Substitutions in a minibinder against a MarR-type helix-turn-helix protein

The binder covers a patch of strands, with neighbouring loops and helix ends, on an HTH MarR-type domain-containing protein from Frondihabitans. It is a 77-residue helical minibinder. All structures and binding effects described here are computed, and however reasonable they look, none has been measured.

Target sequence: MNTEPHAILETLISASNRLIRTAAQHTAHSMTSATARTLSILSSDGPLRTDELAAASRTGQPGMTKLLRNMVADELVYRIAEVDDARAWLIAITPKGTDAMLAWRRDLADAMAPLFDDLADDDWKAIETTAALLDEKSRREVVFA

Starting binder: MTLREELAQYVENPEFLEQAVKVFEENGITAEDLKNMSKIRVRAFLAVFAQYPNASPEEQRRYVDETAAKMEARKAQ

At the start, the binder's fourth helix lies against the target's Pro47, Tyr78 and Ile80, flanked by contacts from the first, second and fifth helices. Each candidate makes substitutions in the binder and is compared with the working design, the best so far.

1. What happens when Arg43 goes to Asn and Pro53 to Val? Predicted affinity is lower. Arg43, in the fourth helix, lies against the target's Ile80, Glu82 and Leu90, while Pro53, in the following loop, meets the target's Pro95. Asn may be too short and polar for the first site, but the candidate has no reliable placement, and either change could be responsible.

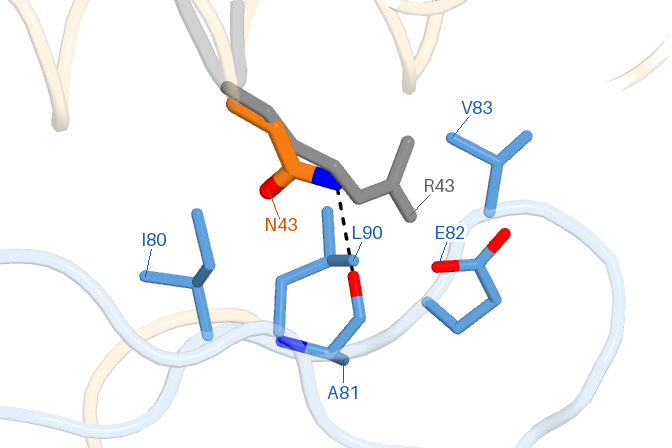
Arg43 to Asn near the target's Ile80, Glu82 and Leu90, with the old side chain gray, the new one orange and target residues blue. Here and below, any dashes link polar atoms that lie close in one sampled model; the text counts only contacts that most of the models share.

2. How does Ala47 to Tyr fare? It underperforms in silico by a wide margin. This fourth-helix alanine rests directly on the target's Pro47, and with tyrosine the complex cannot be modelled with confidence. The likely reason is that the gap fits a methyl group but not a ring.

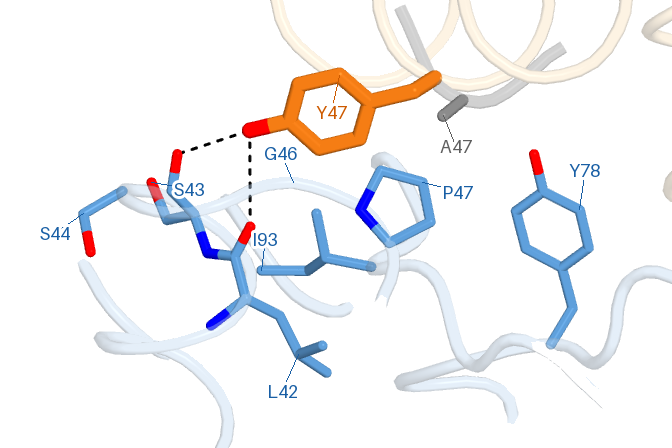
Ala47 to Tyr beside the target's Ser43, Gly46 and Pro47.

3. What does Ala50 to Trp do, a turn further along? It lowers predicted affinity. Ala50 touches the target's Tyr78, and no dependable binding arrangement emerges once it is replaced. Tryptophan's broad, rigid rings may be hard to fit beside that tyrosine.

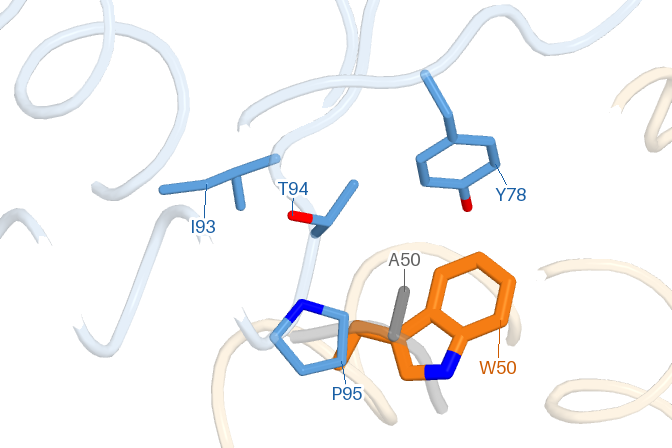
Ala50 to Trp near the target's Tyr78, Thr94 and Pro95.

4. What comes of combining Tyr10 to Phe, Glu12 to Arg, Glu15 to Lys and Ala47 to Trp? Predicted affinity is much lower. In the working design, Tyr10 makes a backbone hydrogen bond with the target's Ala81, Glu12 touches its Trp89, and Glu15 sits near its like-charged Glu75. The new contacts are uncertain. Given candidate 2, bulk at binder position 47 is the leading suspect, though it is not isolated here.

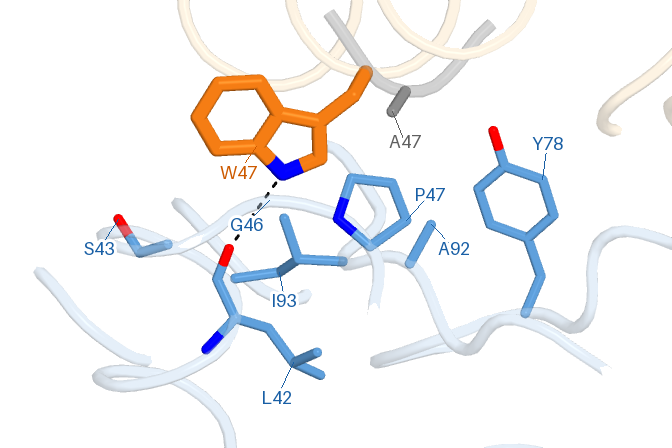
Ala47 to Trp near the target's Gly46, Pro47 and Ala92.

5. What is the effect of Val11 to Glu with Ile40 to Glu? Predicted affinity is essentially unchanged. Val11, in the first loop, only grazes the target's Tyr78, whereas Glu11 lies against it and forms a hydrogen bond. Position 40 has no lasting contact either way. Despite some gains elsewhere, binder Leu46 loses its backbone hydrogen bond to that tyrosine and Glu12 leaves the target's Trp89, so the changes may cancel. The starting design stays.

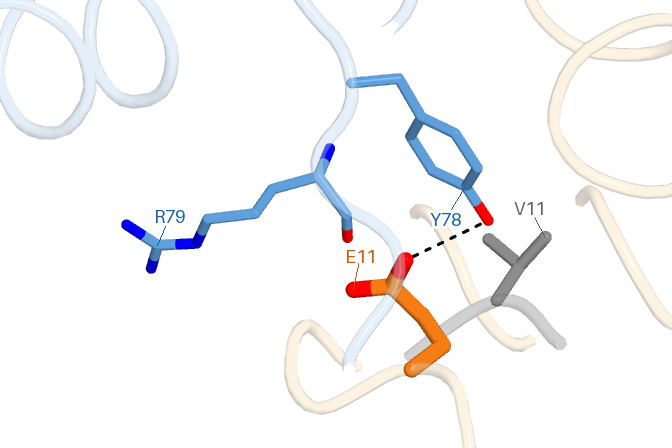
Val11 to Glu beside the target's Tyr78 and Arg79.

6. How does the binder respond to Phe16 to Lys, Arg43 to Tyr, Gln51 to Met and Lys75 to Leu? This candidate underperforms in silico, and its position on the target is unresolved. It gives up the Phe16 ring, which covers the target's Glu75, Tyr78 and Thr94, and the Gln51 amide, which hydrogen-bonds to the target's Ser43. Either loss could matter, as could the change at binder position 43. Binder Lys75 has no stable contact to lose.

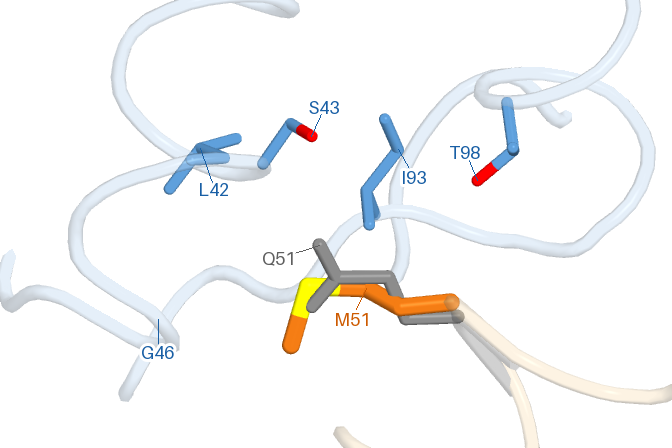
Gln51 to Met, shown superimposed, near the target's Leu42, Ser43 and Ile93.

7. What about Gln9 to Arg, in the first helix? Predicted affinity is higher. Gln9 brushes the target's Ala81, and the longer arginine also reaches its Val83, though lightly. Binder Asn13 gains contact with the target's Tyr78, while Leu46 loses its backbone hydrogen bond there. These small shifts do not clearly explain the gain. Arg9 enters the working design.

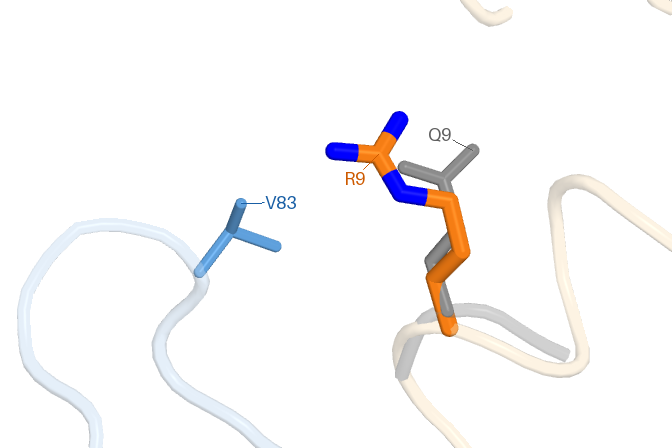
Gln9 to Arg, shown superimposed, near the target's Val83.

8. Where do Arg9 to Val, Tyr10 to Arg, Pro53 to Glu and Arg74 to Lys lead? They lead to much lower predicted affinity and no trustworthy model of the complex. Beforehand, Arg9 and Tyr10 meet the target's Ala81 and Val83, and Pro53 meets its Pro95. Arg74, in the fifth helix, bonds to the backbone of the target's Pro47 and forms a salt bridge with its Glu52. With so much of the rim disturbed, no single cause stands out.

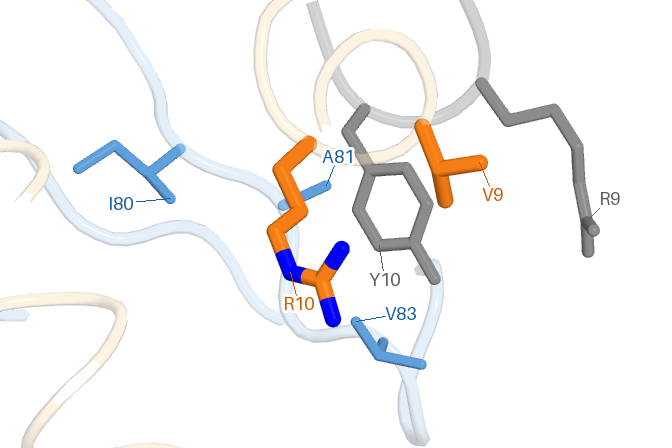
Tyr10 to Arg and Arg9 to Val near the target's Ile80, Ala81 and Val83.

9. How does Arg43 to Leu compare? It underperforms in silico. Leucine keeps the nonpolar contacts with the target's Ile80 and Leu90 but loses arginine's salt bridge to its Glu82. Binder Lys39 also leaves the target's Val83, although Phe16 gains its Ile80. Leucine seems to offer too little in exchange for what is lost.

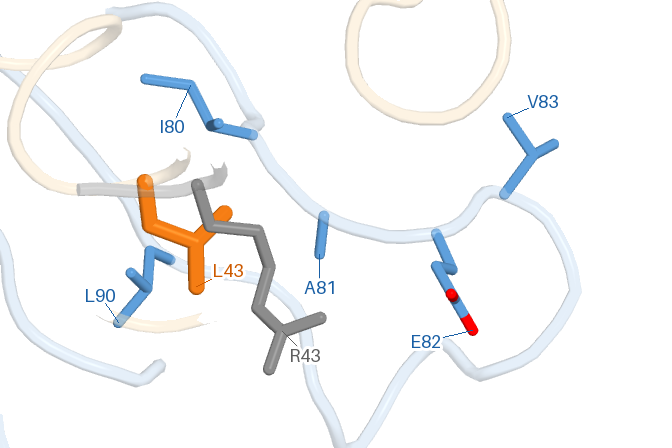
Arg43 to Leu among the target's Ile80, Glu82 and Leu90.

10. What follows from Arg43 to Ile together with Ala50 to Met? The pair outperforms the working design in silico. Ile43 also forgoes the salt bridge, but adds the target's Pro47 to the contacts with Ile80 and Leu90. Met50 keeps the target's Tyr78 and extends to its Pro95, which binder Pro53 no longer touches. A flexible chain may fit where tryptophan does not. The credit cannot be divided, and both substitutions are carried forward.

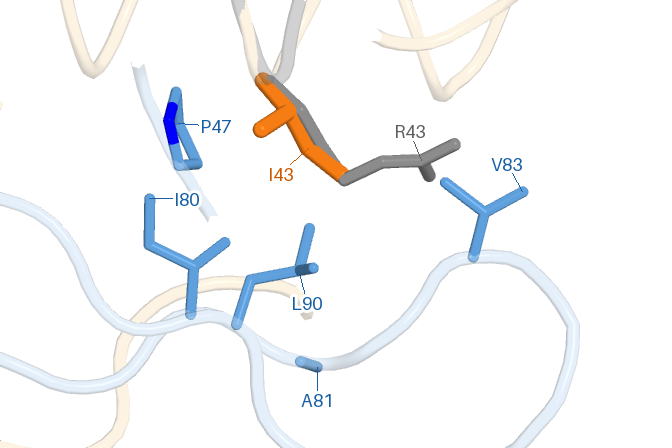
Arg43 to Ile, shown superimposed, near the target's Pro47, Ile80 and Leu90.

11. What does Ile43 to Tyr change? Predicted affinity stays about level. Tyrosine gives up the target's Pro47, retains its Ile80 and Leu90, reaches its Glu82 and hydrogen-bonds to the backbone of its Val83. Binder Leu46 also regains its backbone bond to the target's Tyr78. The two side chains appear to be comparable ways of filling this site, and Ile43 remains.

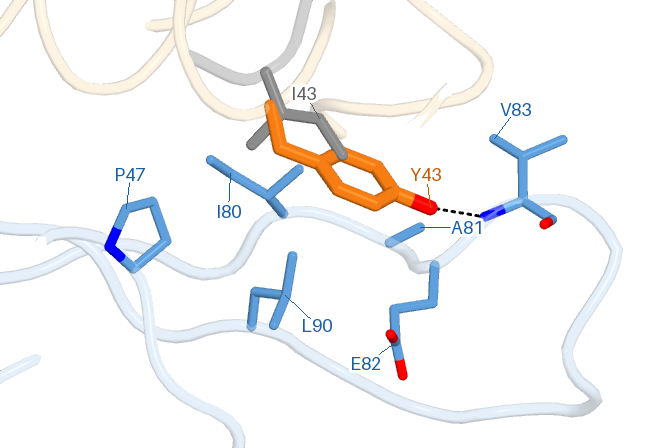
Ile43 to Tyr near the target's Pro47, Ile80, Glu82, Val83 and Leu90.

12. And Asp65 to Glu, in the fifth helix? The candidate performs much the same in silico. Neither side chain keeps contact with the target and the charge is unchanged, so little effect would be expected. It is not adopted.

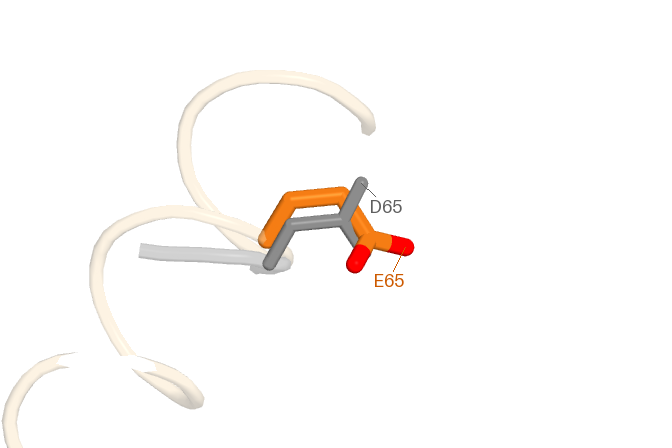
Asp65 to Glu, with no target residue close enough to be drawn.

13. What results from Tyr10 to Arg, Gln51 to Tyr, Thr67 to Ala and Arg74 to Met? Predicted affinity is far lower, and the binder's placement becomes doubtful. Tyr10 had lain on the target's Ile80, and Thr67 had only skimmed its Pro47. Gln51 had hydrogen-bonded to the target's Ser43, and Arg74 to the backbone of its Asp45 and Pro47. Methionine cannot make such bonds and tyrosine is much bulkier than glutamine, so losing these polar anchors is a plausible contributor.

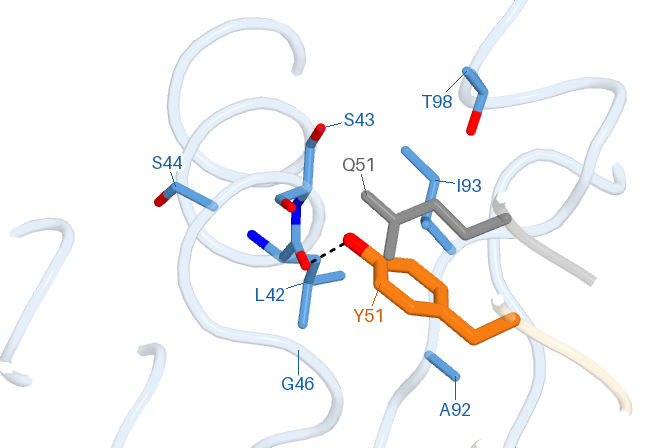
Gln51 to Tyr near the target's Ser43, Ala92 and Ile93.

14. How do Lys39 to Glu, Leu46 to Phe, Glu66 to Tyr and Arg74 to Gln perform together? They underperform in silico. Glu39 extends the old contact with the target's Val83 and bonds to the backbone there, but approaches its like-charged Asp84. Tyr66 newly touches the target's Arg140. Phe46 makes only glancing contact with the target's Ile80, where leucine sat firmly, and Gln74 trades backbone bonds at the target's Asp45 and Pro47 for a bond to its Glu52. Looser central contacts may outweigh the additions at the edge.

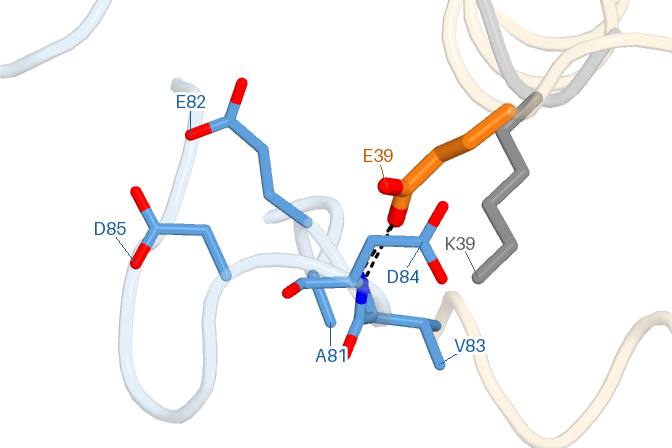
Lys39 to Glu near the target's Glu82, Val83 and Asp84.

15. What is the result of Glu12 to Met with Lys70 to Phe? Predicted affinity is lower. Met12 loses glutamate's salt bridge to the target's Arg79 and its contact with Trp89. Phe70 touches the target's Arg140, abandoning lysine's contact with its Asp45 and hydrogen bond to the backbone of its Ser44. Both changes remove polar links, which probably accounts for the decline.

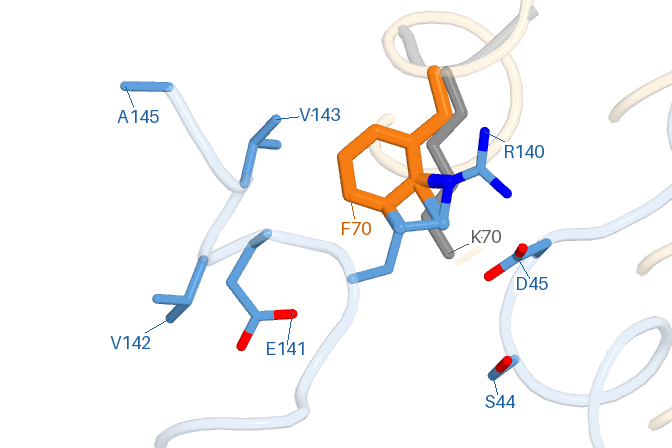
Lys70 to Phe near the target's Ser44, Asp45 and Arg140.

16. What happens with Ala20 to Gln, Lys39 to Asp, Ile43 to Tyr and Ala47 to Ser? This candidate outperforms the working design in silico. Gln20, in the second helix, hydrogen-bonds to the target's Tyr78, which alanine did not reach. Asp39 stays on the target's Val83 despite the like charge of its Asp84, and the small Ser47 still fits against its Pro47. Tyr43 repeats the contacts of candidate 11, where it was neutral alone, so the gain probably involves the other substitutions. All four are kept.

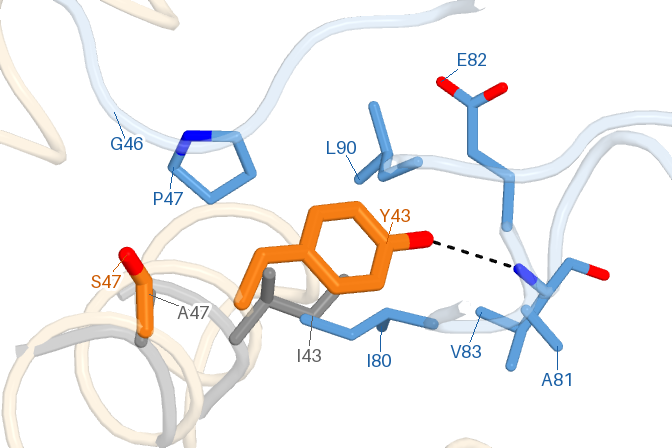
Ile43 to Tyr and Ala47 to Ser near the target's Pro47, Ile80, Val83 and Leu90.

17. How does Phe16 to Arg turn out? Predicted affinity is sharply lower, with no convincing bound arrangement. Arginine might in principle pair with the target's Glu75, but it replaces a ring that also covers the target's Tyr78 and Thr94. This single change suggests that the flat, nonpolar surface matters more than a complementary charge.

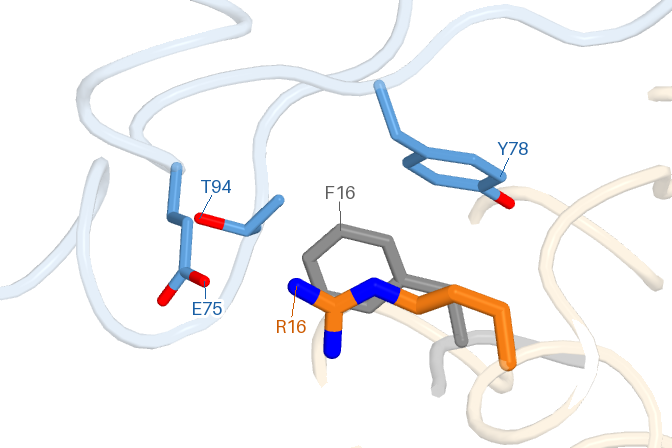
Phe16 to Arg among the target's Glu75, Tyr78 and Thr94.

18. What do Glu15 to Lys and Lys70 to Arg bring? Predicted affinity hardly moves. Lys15 turns a like-charge approach to the target's Glu75 into a salt bridge. Arg70 shifts the backbone hydrogen bond from the target's Ser44 to its Asp45 and loses contact with its Glu141. The effects may offset, or an exposed salt bridge may be worth little. Neither is retained.

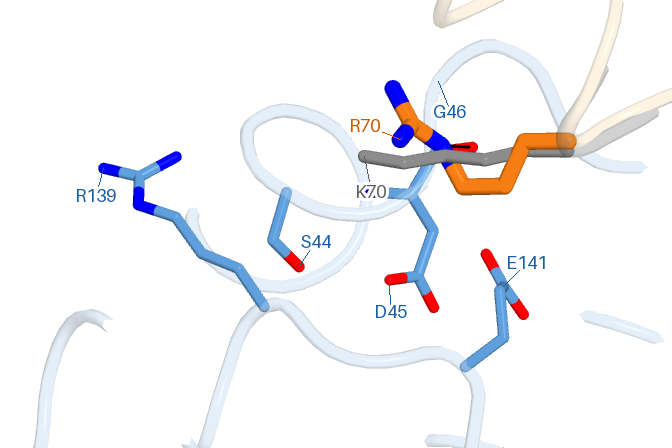
Lys70 to Arg near the target's Ser44, Asp45 and Glu141.

19. What about Arg9 to Lys with Ser47 to Leu? The candidate underperforms heavily in silico and cannot be placed with any certainty. Arg9 only brushes the target's Ala81 and Val83, and lysine preserves its charge. Ser47 sits against the target's Pro47, so crowding by leucine is the likelier cause, in line with candidates 2 and 4.

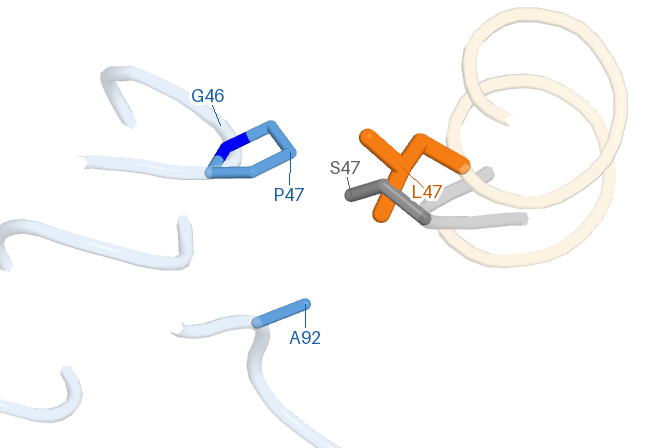
Ser47 to Leu beside the target's Gly46, Pro47 and Ala92.

The best design overall is candidate 16, which differs from the start by Arg9, Gln20, Asp39, Tyr43, Ser47 and Met50. Its predicted affinity is much higher than the starting binder's, and its interface is modelled with confidence.

Final binder: MTLREELARYVENPEFLEQQVKVFEENGITAEDLKNMSDIRVYAFLSVFMQYPNASPEEQRRYVDETAAKMEARKAQ

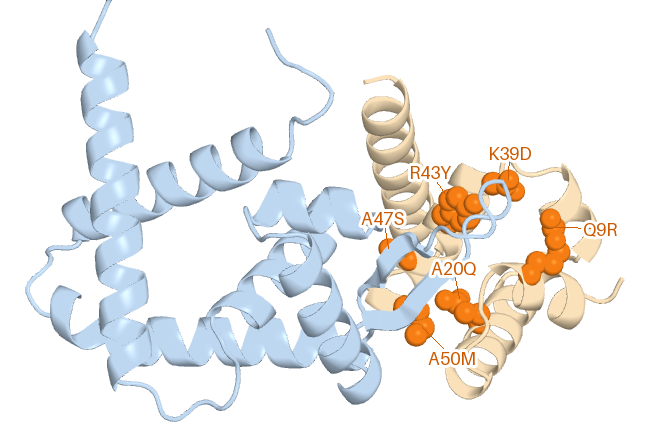
The whole final complex, with the target pale blue, the binder pale orange and the side chains that differ from the start as orange spheres.

The predictions favor a binder that covers the target's Tyr78 and Ile80 while leaving room for its Pro47. The clearest preferences are for an aromatic Phe16 and a small residue, Ala or Ser, at binder position 47. Position 43 does about equally well with Ile or Tyr over the target's Ile80 and Leu90. Flexible Met50 and hydrogen-bonding Gln20 appear to suit the target's Tyr78, though each arrives with other substitutions. Arg9 helps by itself, for reasons that are unclear.

On evidence from combined changes, the predictions also favor keeping Tyr10, Leu46 and the polar links of Glu12, Gln51, Lys70 and Arg74, the last three facing the target's Ser43 to Pro47 stretch. They disfavor bulk at binder position 47, Trp at 50, a positive charge in place of Phe16, and swapping Arg43 for Leu alone. An extra hydrogen bond or salt bridge at the rim does not reliably raise predicted affinity.